The target is 5-formyltetrahydrofolate cyclo-ligase, an enzyme of folate metabolism, from Acinetobacter. Its binding site combines helices, strands and loops, and the partner here is a helical minibinder of 66 residues.

Target sequence: MQTVQRKLLRKQRKNISHKVQQYTEHHICIKIARSAIFKKSKHIGLYLHAFGEVRTHLLIMQCFKHKKFVYLPQVCNMNQQLHWVKVTPQQYLQKRFYRHRLGMYEPRQRGRSIHILDLVITPLLACDSVGTRVGMGGGFYDRTLVSAPYRPYRLGIAHTFQYITNPIFKQIWDQPIHALFTATKAYYF

Starting binder: GVYDLFDDFLKDNGVKKNKELVKAFENILEFLDFDGDMDDLTEEEKEEFKEVAIYNLTQFLRSQRR

Backbone model:
Amino acid sequence: MQTVQRKLLRKQRKNISHKVQQYTEHHICIKIARSAIFKKSKHIGLYLHAFGEVRTHLLIMQCFKHKKFVYLPQVCNMNQQLHWVKVTPQQYLQKRFYRHRLGMYEPRQRGRSIHILDLVITPLLACDSVGTRVGMGGGFYDRTLVSAPYRPYRLGIAHTFQYITNPIFKQIWDQPIHALFTATKAYYF
Amino acid sequence: GVYDLFDDFLKDNGVKKNKELVKAFENILEFLDFDGDMDDLTEEEKEEFKEVAIYNLTQFLRSQRR
Repeated sequence: MQTVQRKLLRKQRKNISHKVQQYTEHHICIKIARSAIFKKSKHIGLYLHAFGEVRTHLLIMQCFKHKKFVYLPQVCNMNQQLHWVKVTPQQYLQKRFYRHRLGMYEPRQRGRSIHILDLVITPLLACDSVGTRVGMGGGFYDRTLVSAPYRPYRLGIAHTFQYITNPIFKQIWDQPIHALFTATKAYYF
Repeated sequence: GVYDLFDDFLKDNGVKKNKELVKAFENILEFLDFDGDMDDLTEEEKEEFKEVAIYNLTQFLRSQRR
């Protein structure tokens, strides 16, 4: 995908109103909670939203309600991949994993490999009609997913405009997703 | 700018800056696809950025404890 197209999509995502963000989060959360893959999954990787990404707060809370194990990504310096840190409901709600104080009061939390996940919820900049995923940059998700071609199930979530009907020219290292959920539609690839 | 967040984090945790921490922060900036201009962010975006950055820095410090 060309640099100009990436820049336009970032701008569009940044300009999404709070009302549209809430609507999108709500409807995506409902679709995921009803899906077979969510019902089957026990170990679920999610993300903390930033910069207009689809918000994941309601979905994280749904995971806890259904007794799923929630993992958040941790940047690994050695290989620029993502490790996955388990977060309890208490830690999430009290923002204890945000605390600047060194965690003498908590057990040491190690990042786990992606292979422990049943389902990974991924942000994206664009997704096309064949499941090509274009990330924001840096390639952290792609480097992580390449080692895990069959599991976890890869579910992208995005705003409706981020689905591109014309096929995107992909790089050899780009990692596809299995499904894309938007506010209005669930796409399976 | 953005390195003020990093410096404040180090002060709050009583930790001296070192090359591994700088690399960790720079990888976090790359992961977030941050262009380095805090002045272009809304207050909500700044809070979102801070949350993800602090989370990642905290996990990095915890991984270094033994």

Every structure and effect below comes from a computer model's assessment of the interface, not from measurement. Each mutant is compared with the parent sequence, the best binder so far, and is carried forward only if it ranks higher.

F31I lowers predicted affinity. Binder F31, on helix 2, lies against target V75, L82, F140 and Y141. Isoleucine keeps most of these neighbors but loses Y141, suggesting that a shorter, branched side chain fills this hydrophobic patch less well.

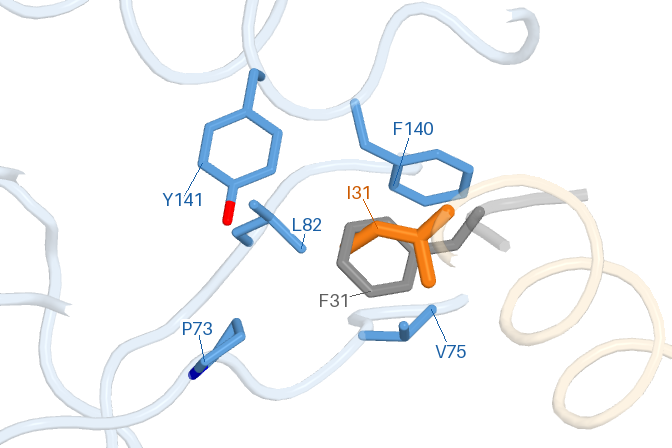
F31I beside target P73, V75, L82, F140 and Y141, with the old side chain gray, the new one orange and target residues blue. Dashes in these pictures mark polar contacts in a single prediction; a bond that most other predictions lack is treated as absent in the text.

With N56Q, predicted affinity rises. The asparagine on binder helix 3 hydrogen-bonds to the backbone of target V75. Glutamine keeps that bond and also reaches the backbone of P73, probably thanks to its extra methylene. This mutant becomes the parent sequence.

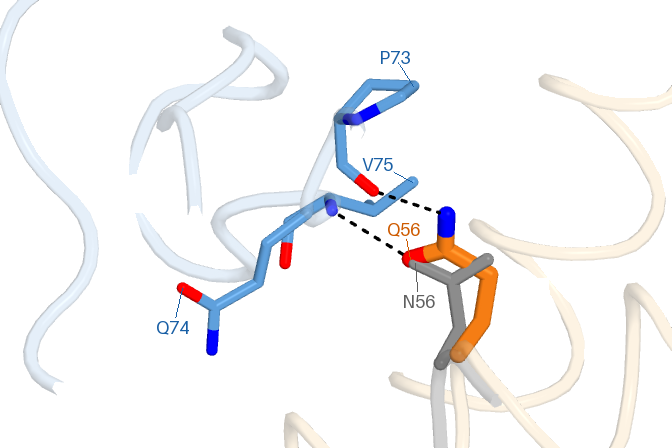
N56Q with target P73, Q74 and V75.

N13W/F49M ranks about level with the parent sequence. On helix 1, asparagine rests against target H100, whereas tryptophan only grazes H100 and G103. On helix 3, methionine takes over phenylalanine's contact with target F51, a plausible exchange between hydrophobic side chains.

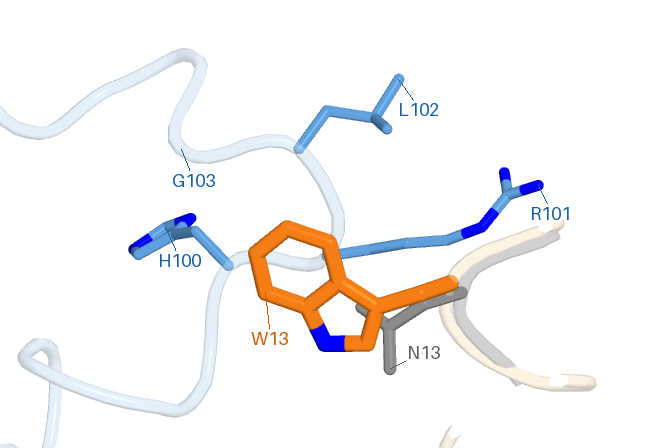
N13W near target H100, R101, L102 and G103.

A24P/E44L/V52Y ranks lower. On helix 3, leucine gives up the glutamate's salt bridge to target R55 and hydrogen bond to H18, while tyrosine meets target L48 as valine did. Proline moves closer to target N77 but may strain helix 2. Lost polar contacts, strain or added bulk could each be responsible.

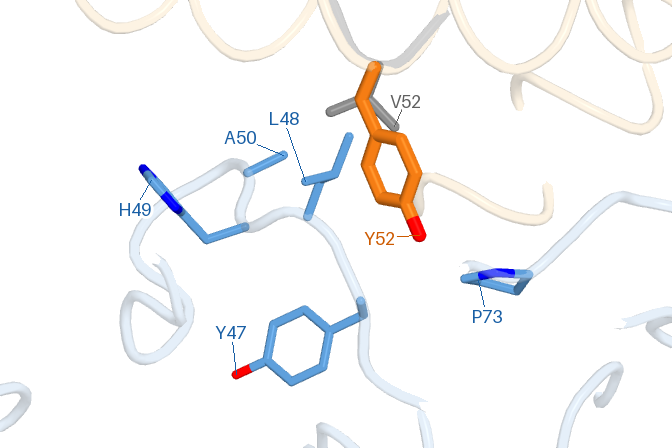
V52Y among target Y47, L48, H49, A50 and P73.

K23E leaves predicted affinity essentially unchanged. Lysine and glutamate alike merely brush target N77 from helix 2, so the charge here seems to matter little.

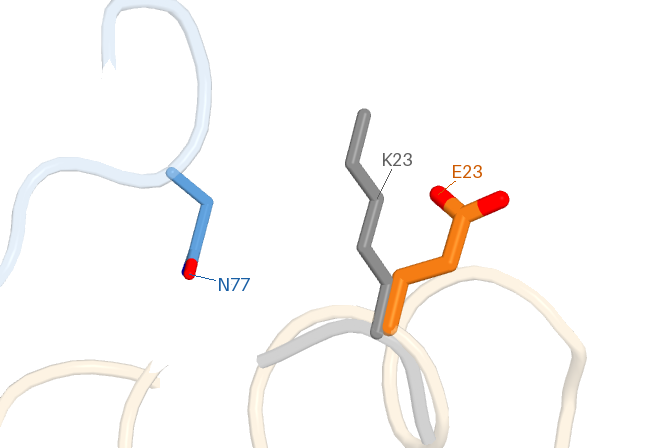
K23E near target N77.

Predicted affinity falls with F31W. Tryptophan retains the phenylalanine's contacts with target P73, V75, L82 and F140 but, like isoleucine, misses Y141. Since a smaller and a larger side chain both do worse, the patch appears to select for shape as well as hydrophobicity.

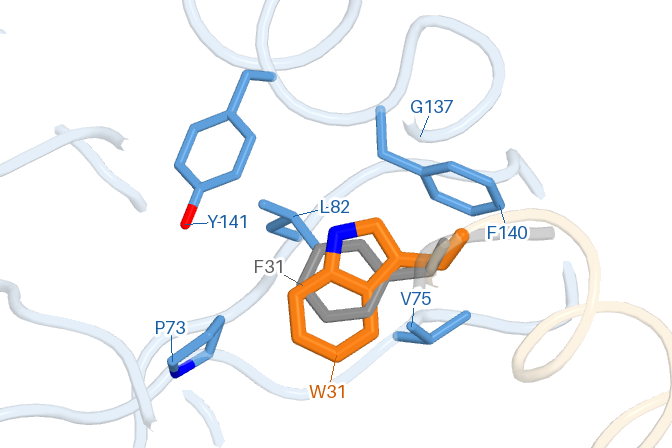
F31W amid target P73, V75, L82, F140 and Y141.

E30K/Y55W/R62K ranks higher. On helix 3, tryptophan trades the tyrosine's backbone hydrogen bonds and contacts with target L48 and Y98 for a nonpolar seat among L72, P73, V85 and F97. Binder R62 only skimmed the target, whereas lysine hydrogen-bonds to the backbone of G103 and E106 and lies along M104 and R108. On helix 2, K30 stays against target F140. The broader ring and the anchored lysine may both help, but their effects cannot be separated. All three mutations enter the parent sequence.

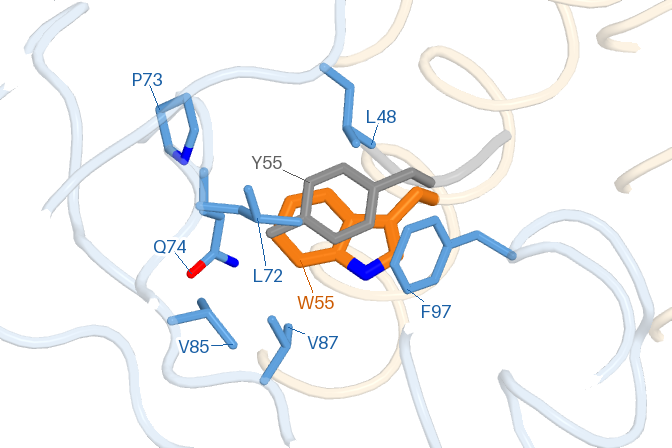
Y55W with target L48, L72, P73, V85 and F97.

N27D/E51I makes no clear difference to the ranking. Aspartate on helix 2 keeps the asparagine's hydrogen bond to target Q80 but loses N77 and F140, and isoleucine on helix 3 drops the glutamate's contact with target F97. A new salt bridge from binder K62 to target E106 may compensate.

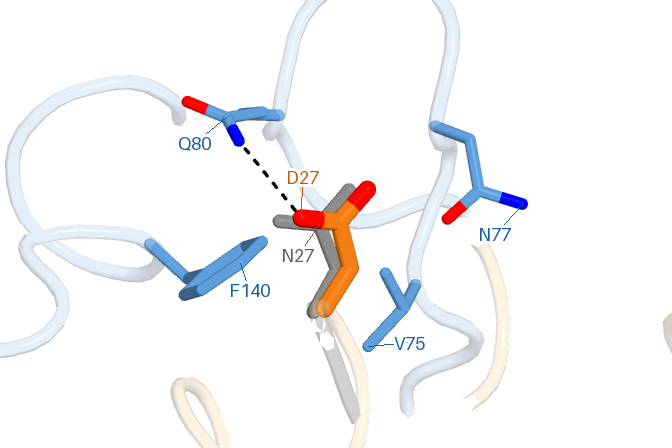
N27D beside target V75, N77, Q80 and F140.

Q59H reduces predicted affinity. Histidine on helix 3 preserves the glutamine's contacts with target Q74, adds V85 and P107, and hydrogen-bonds to Y105. Elsewhere, binder I28, D33 and L61 lose packing against target V75, R10 and M104, respectively. The local gains do not explain the result, though the rigid ring may shift how the binder sits.

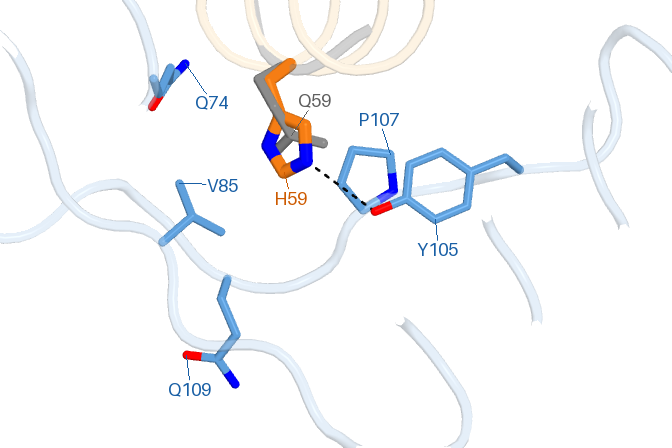
Q59H with target Q74, V85, Y105 and P107.

For L32V, predicted affinity holds steady. Valine on helix 2 settles against target F51, which leucine hardly reached, while binder I28 loses target V75. The gain and loss may cancel.

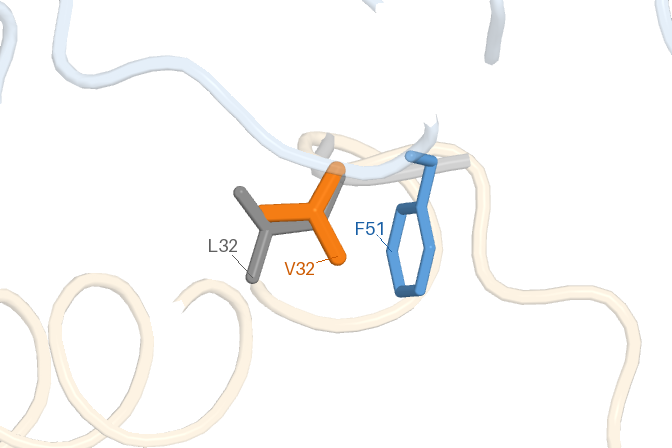
L32V next to target F51.

L41E/Q56Y ranks lower. In a binder loop, glutamate exchanges the leucine's packing against target F51 for a salt bridge to K14. Tyrosine touches target P73 but lacks the glutamine's backbone hydrogen bonds, and neighboring binder W55 loses P73 and V85. Either mutation could be costly, since each removes an established interaction.

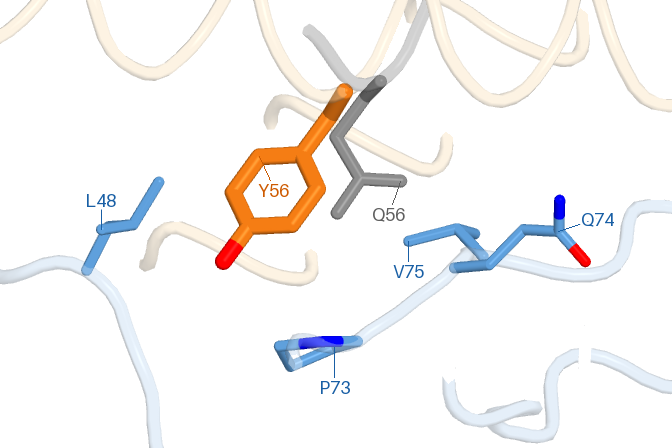
Q56Y beside target L48, P73, Q74 and V75.

The ranking is much the same for D12A/E20N/N27V. Valine replaces the asparagine's hydrogen bonds to target N77 and Q80 with packing, while binder K30 picks up a bond to Q80. Position 12, previously free, bonds to target R101 through its backbone, and position 20 loses a faint contact with N77. Binder F31 also loses target Y141, so that contact alone may not explain the preference for phenylalanine.

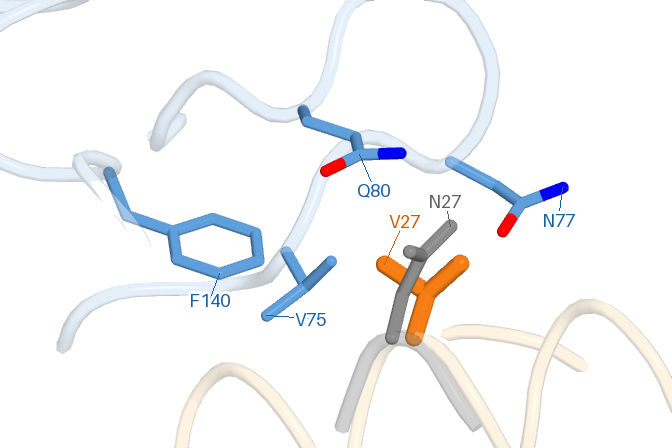
N27V with target V75, N77, Q80 and F140.

D12N/K30H/Q56E brings a fall in predicted affinity. N12 comes only faintly into contact with target H100 and R101, and H30 adds G138 to the lysine's contact with F140. E56 keeps a modelled bond to the target backbone at V75 but loses the one at P73. A charged carboxylate cannot donate to a backbone carbonyl as an amide can, making this mutation a likely, though unisolated, cause.

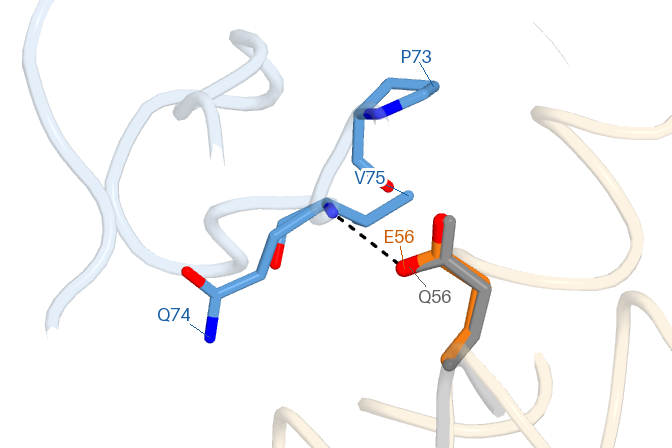
Q56E against target P73, Q74 and V75.

D33T/Q56F/T58V ranks far lower. Threonine in the binder loop stays against target M136 but gives up the aspartate's salt bridges to R10 and R13. Phenylalanine covers target P73, Q74 and V75 without the glutamine's hydrogen bonds. On helix 3, V58 meets target H100 instead of brushing G103 and M104. Losing polar anchors in separate parts of the site may account for the size of the drop.

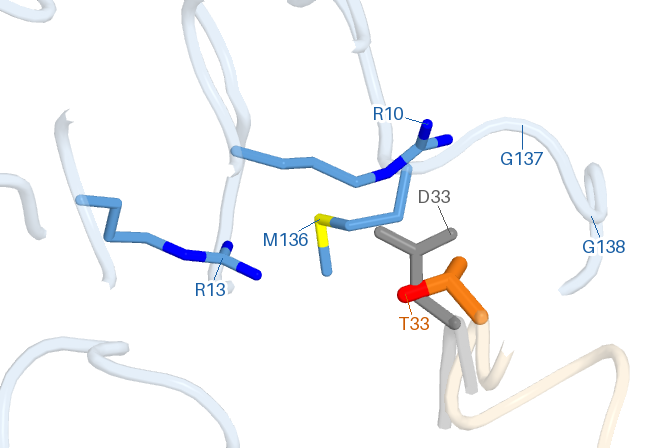
D33T near target R10, R13, M136 and G138.

D12E/N27Q/E51D has little effect on predicted affinity. E12 gains a hydrogen bond to target H100, and D51 swaps packing against F97 for salt bridges to R96 and R99. Q27 still bonds to target Q80 but loses F140 and the bond to N77. The new polar contacts may bring little because water competes for them.

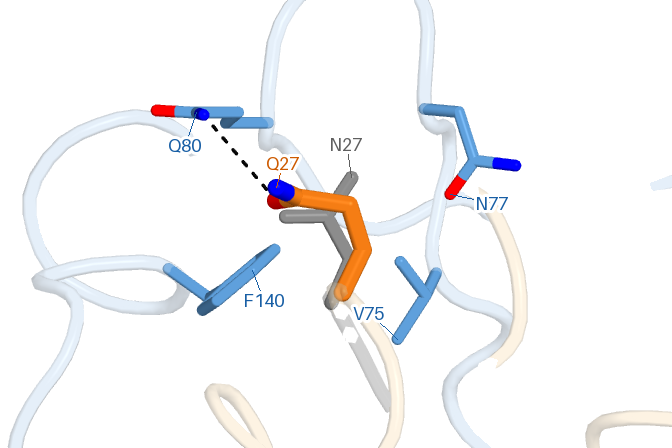
N27Q beside target V75, N77, Q80 and F140.

With F49W, predicted affinity falls. Both rings lie against target F51, and binder W55 gains target L48, so the contacts do not explain the loss. Methionine was tolerated here in a double mutant, hinting that tryptophan is too bulky.

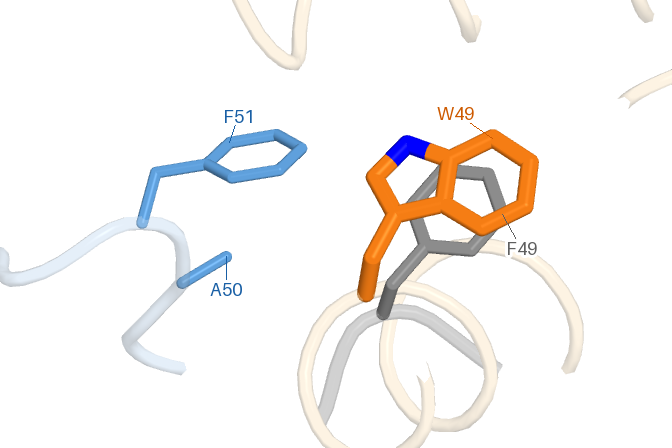
F49W with target A50 and F51.

E20H/D40H ranks higher and becomes the parent sequence. H20 on helix 2 loses the glutamate's slight contact with target N77, and loop residue H40 only grazes target K14, as aspartate did. Elsewhere, binder E45 gains a salt bridge to K14 and binder E48 meets target A50. The histidines' own contacts do not explain the rise, so the effect may be indirect.

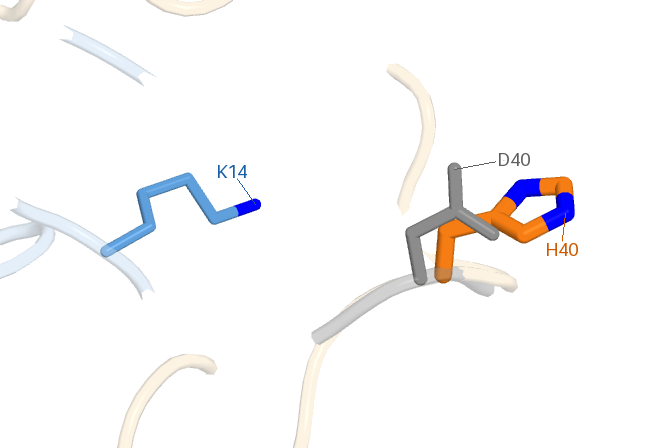
D40H near target K14.

The best design carries E20H/E30K/D40H/Y55W/N56Q/R62K. It ranks far higher than the starting binder, and its interface is predicted with confidence.

Final binder: GVYDLFDDFLKDNGVKKNKHLVKAFENILKFLDFDGDMDHLTEEEKEEFKEVAIWQLTQFLKSQRR

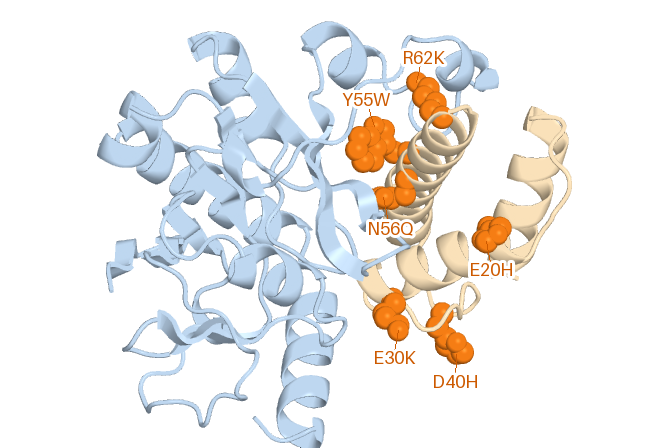
The final complex, with the target pale blue, the binder pale orange and side chains that differ from the start shown as orange spheres.

For this target, the predictions favor aromatic packing paired with hydrogen bonds to the target backbone. The clearest preferences, supported by single mutants, are phenylalanine at binder position 31 for the patch around target V75, L82, F140 and Y141, glutamine at 56 for the backbone of P73 and V75, and glutamine at 59 against Q74. Binder W55 among target L72, P73, V85 and F97, and binder K62 at the backbone of G103 and E106, are favored as a group with K30.

Around this core, the best design places the hydrophobic binder residues L41 and F49 against target F51, and the acidic D33, E44 and E45 opposite target R10, R55 and K14, respectively. Binder positions 12, 23, 27, 32 and 51 appear more forgiving.

The predictions disfavor isoleucine or tryptophan at binder position 31, tryptophan at 49 and histidine at 59. Mutants with an aromatic or acidic residue at 56, or without the acid at 33 or 44, also rank lower, although each carries other mutations. Extra contacts alone do not reliably raise predicted affinity.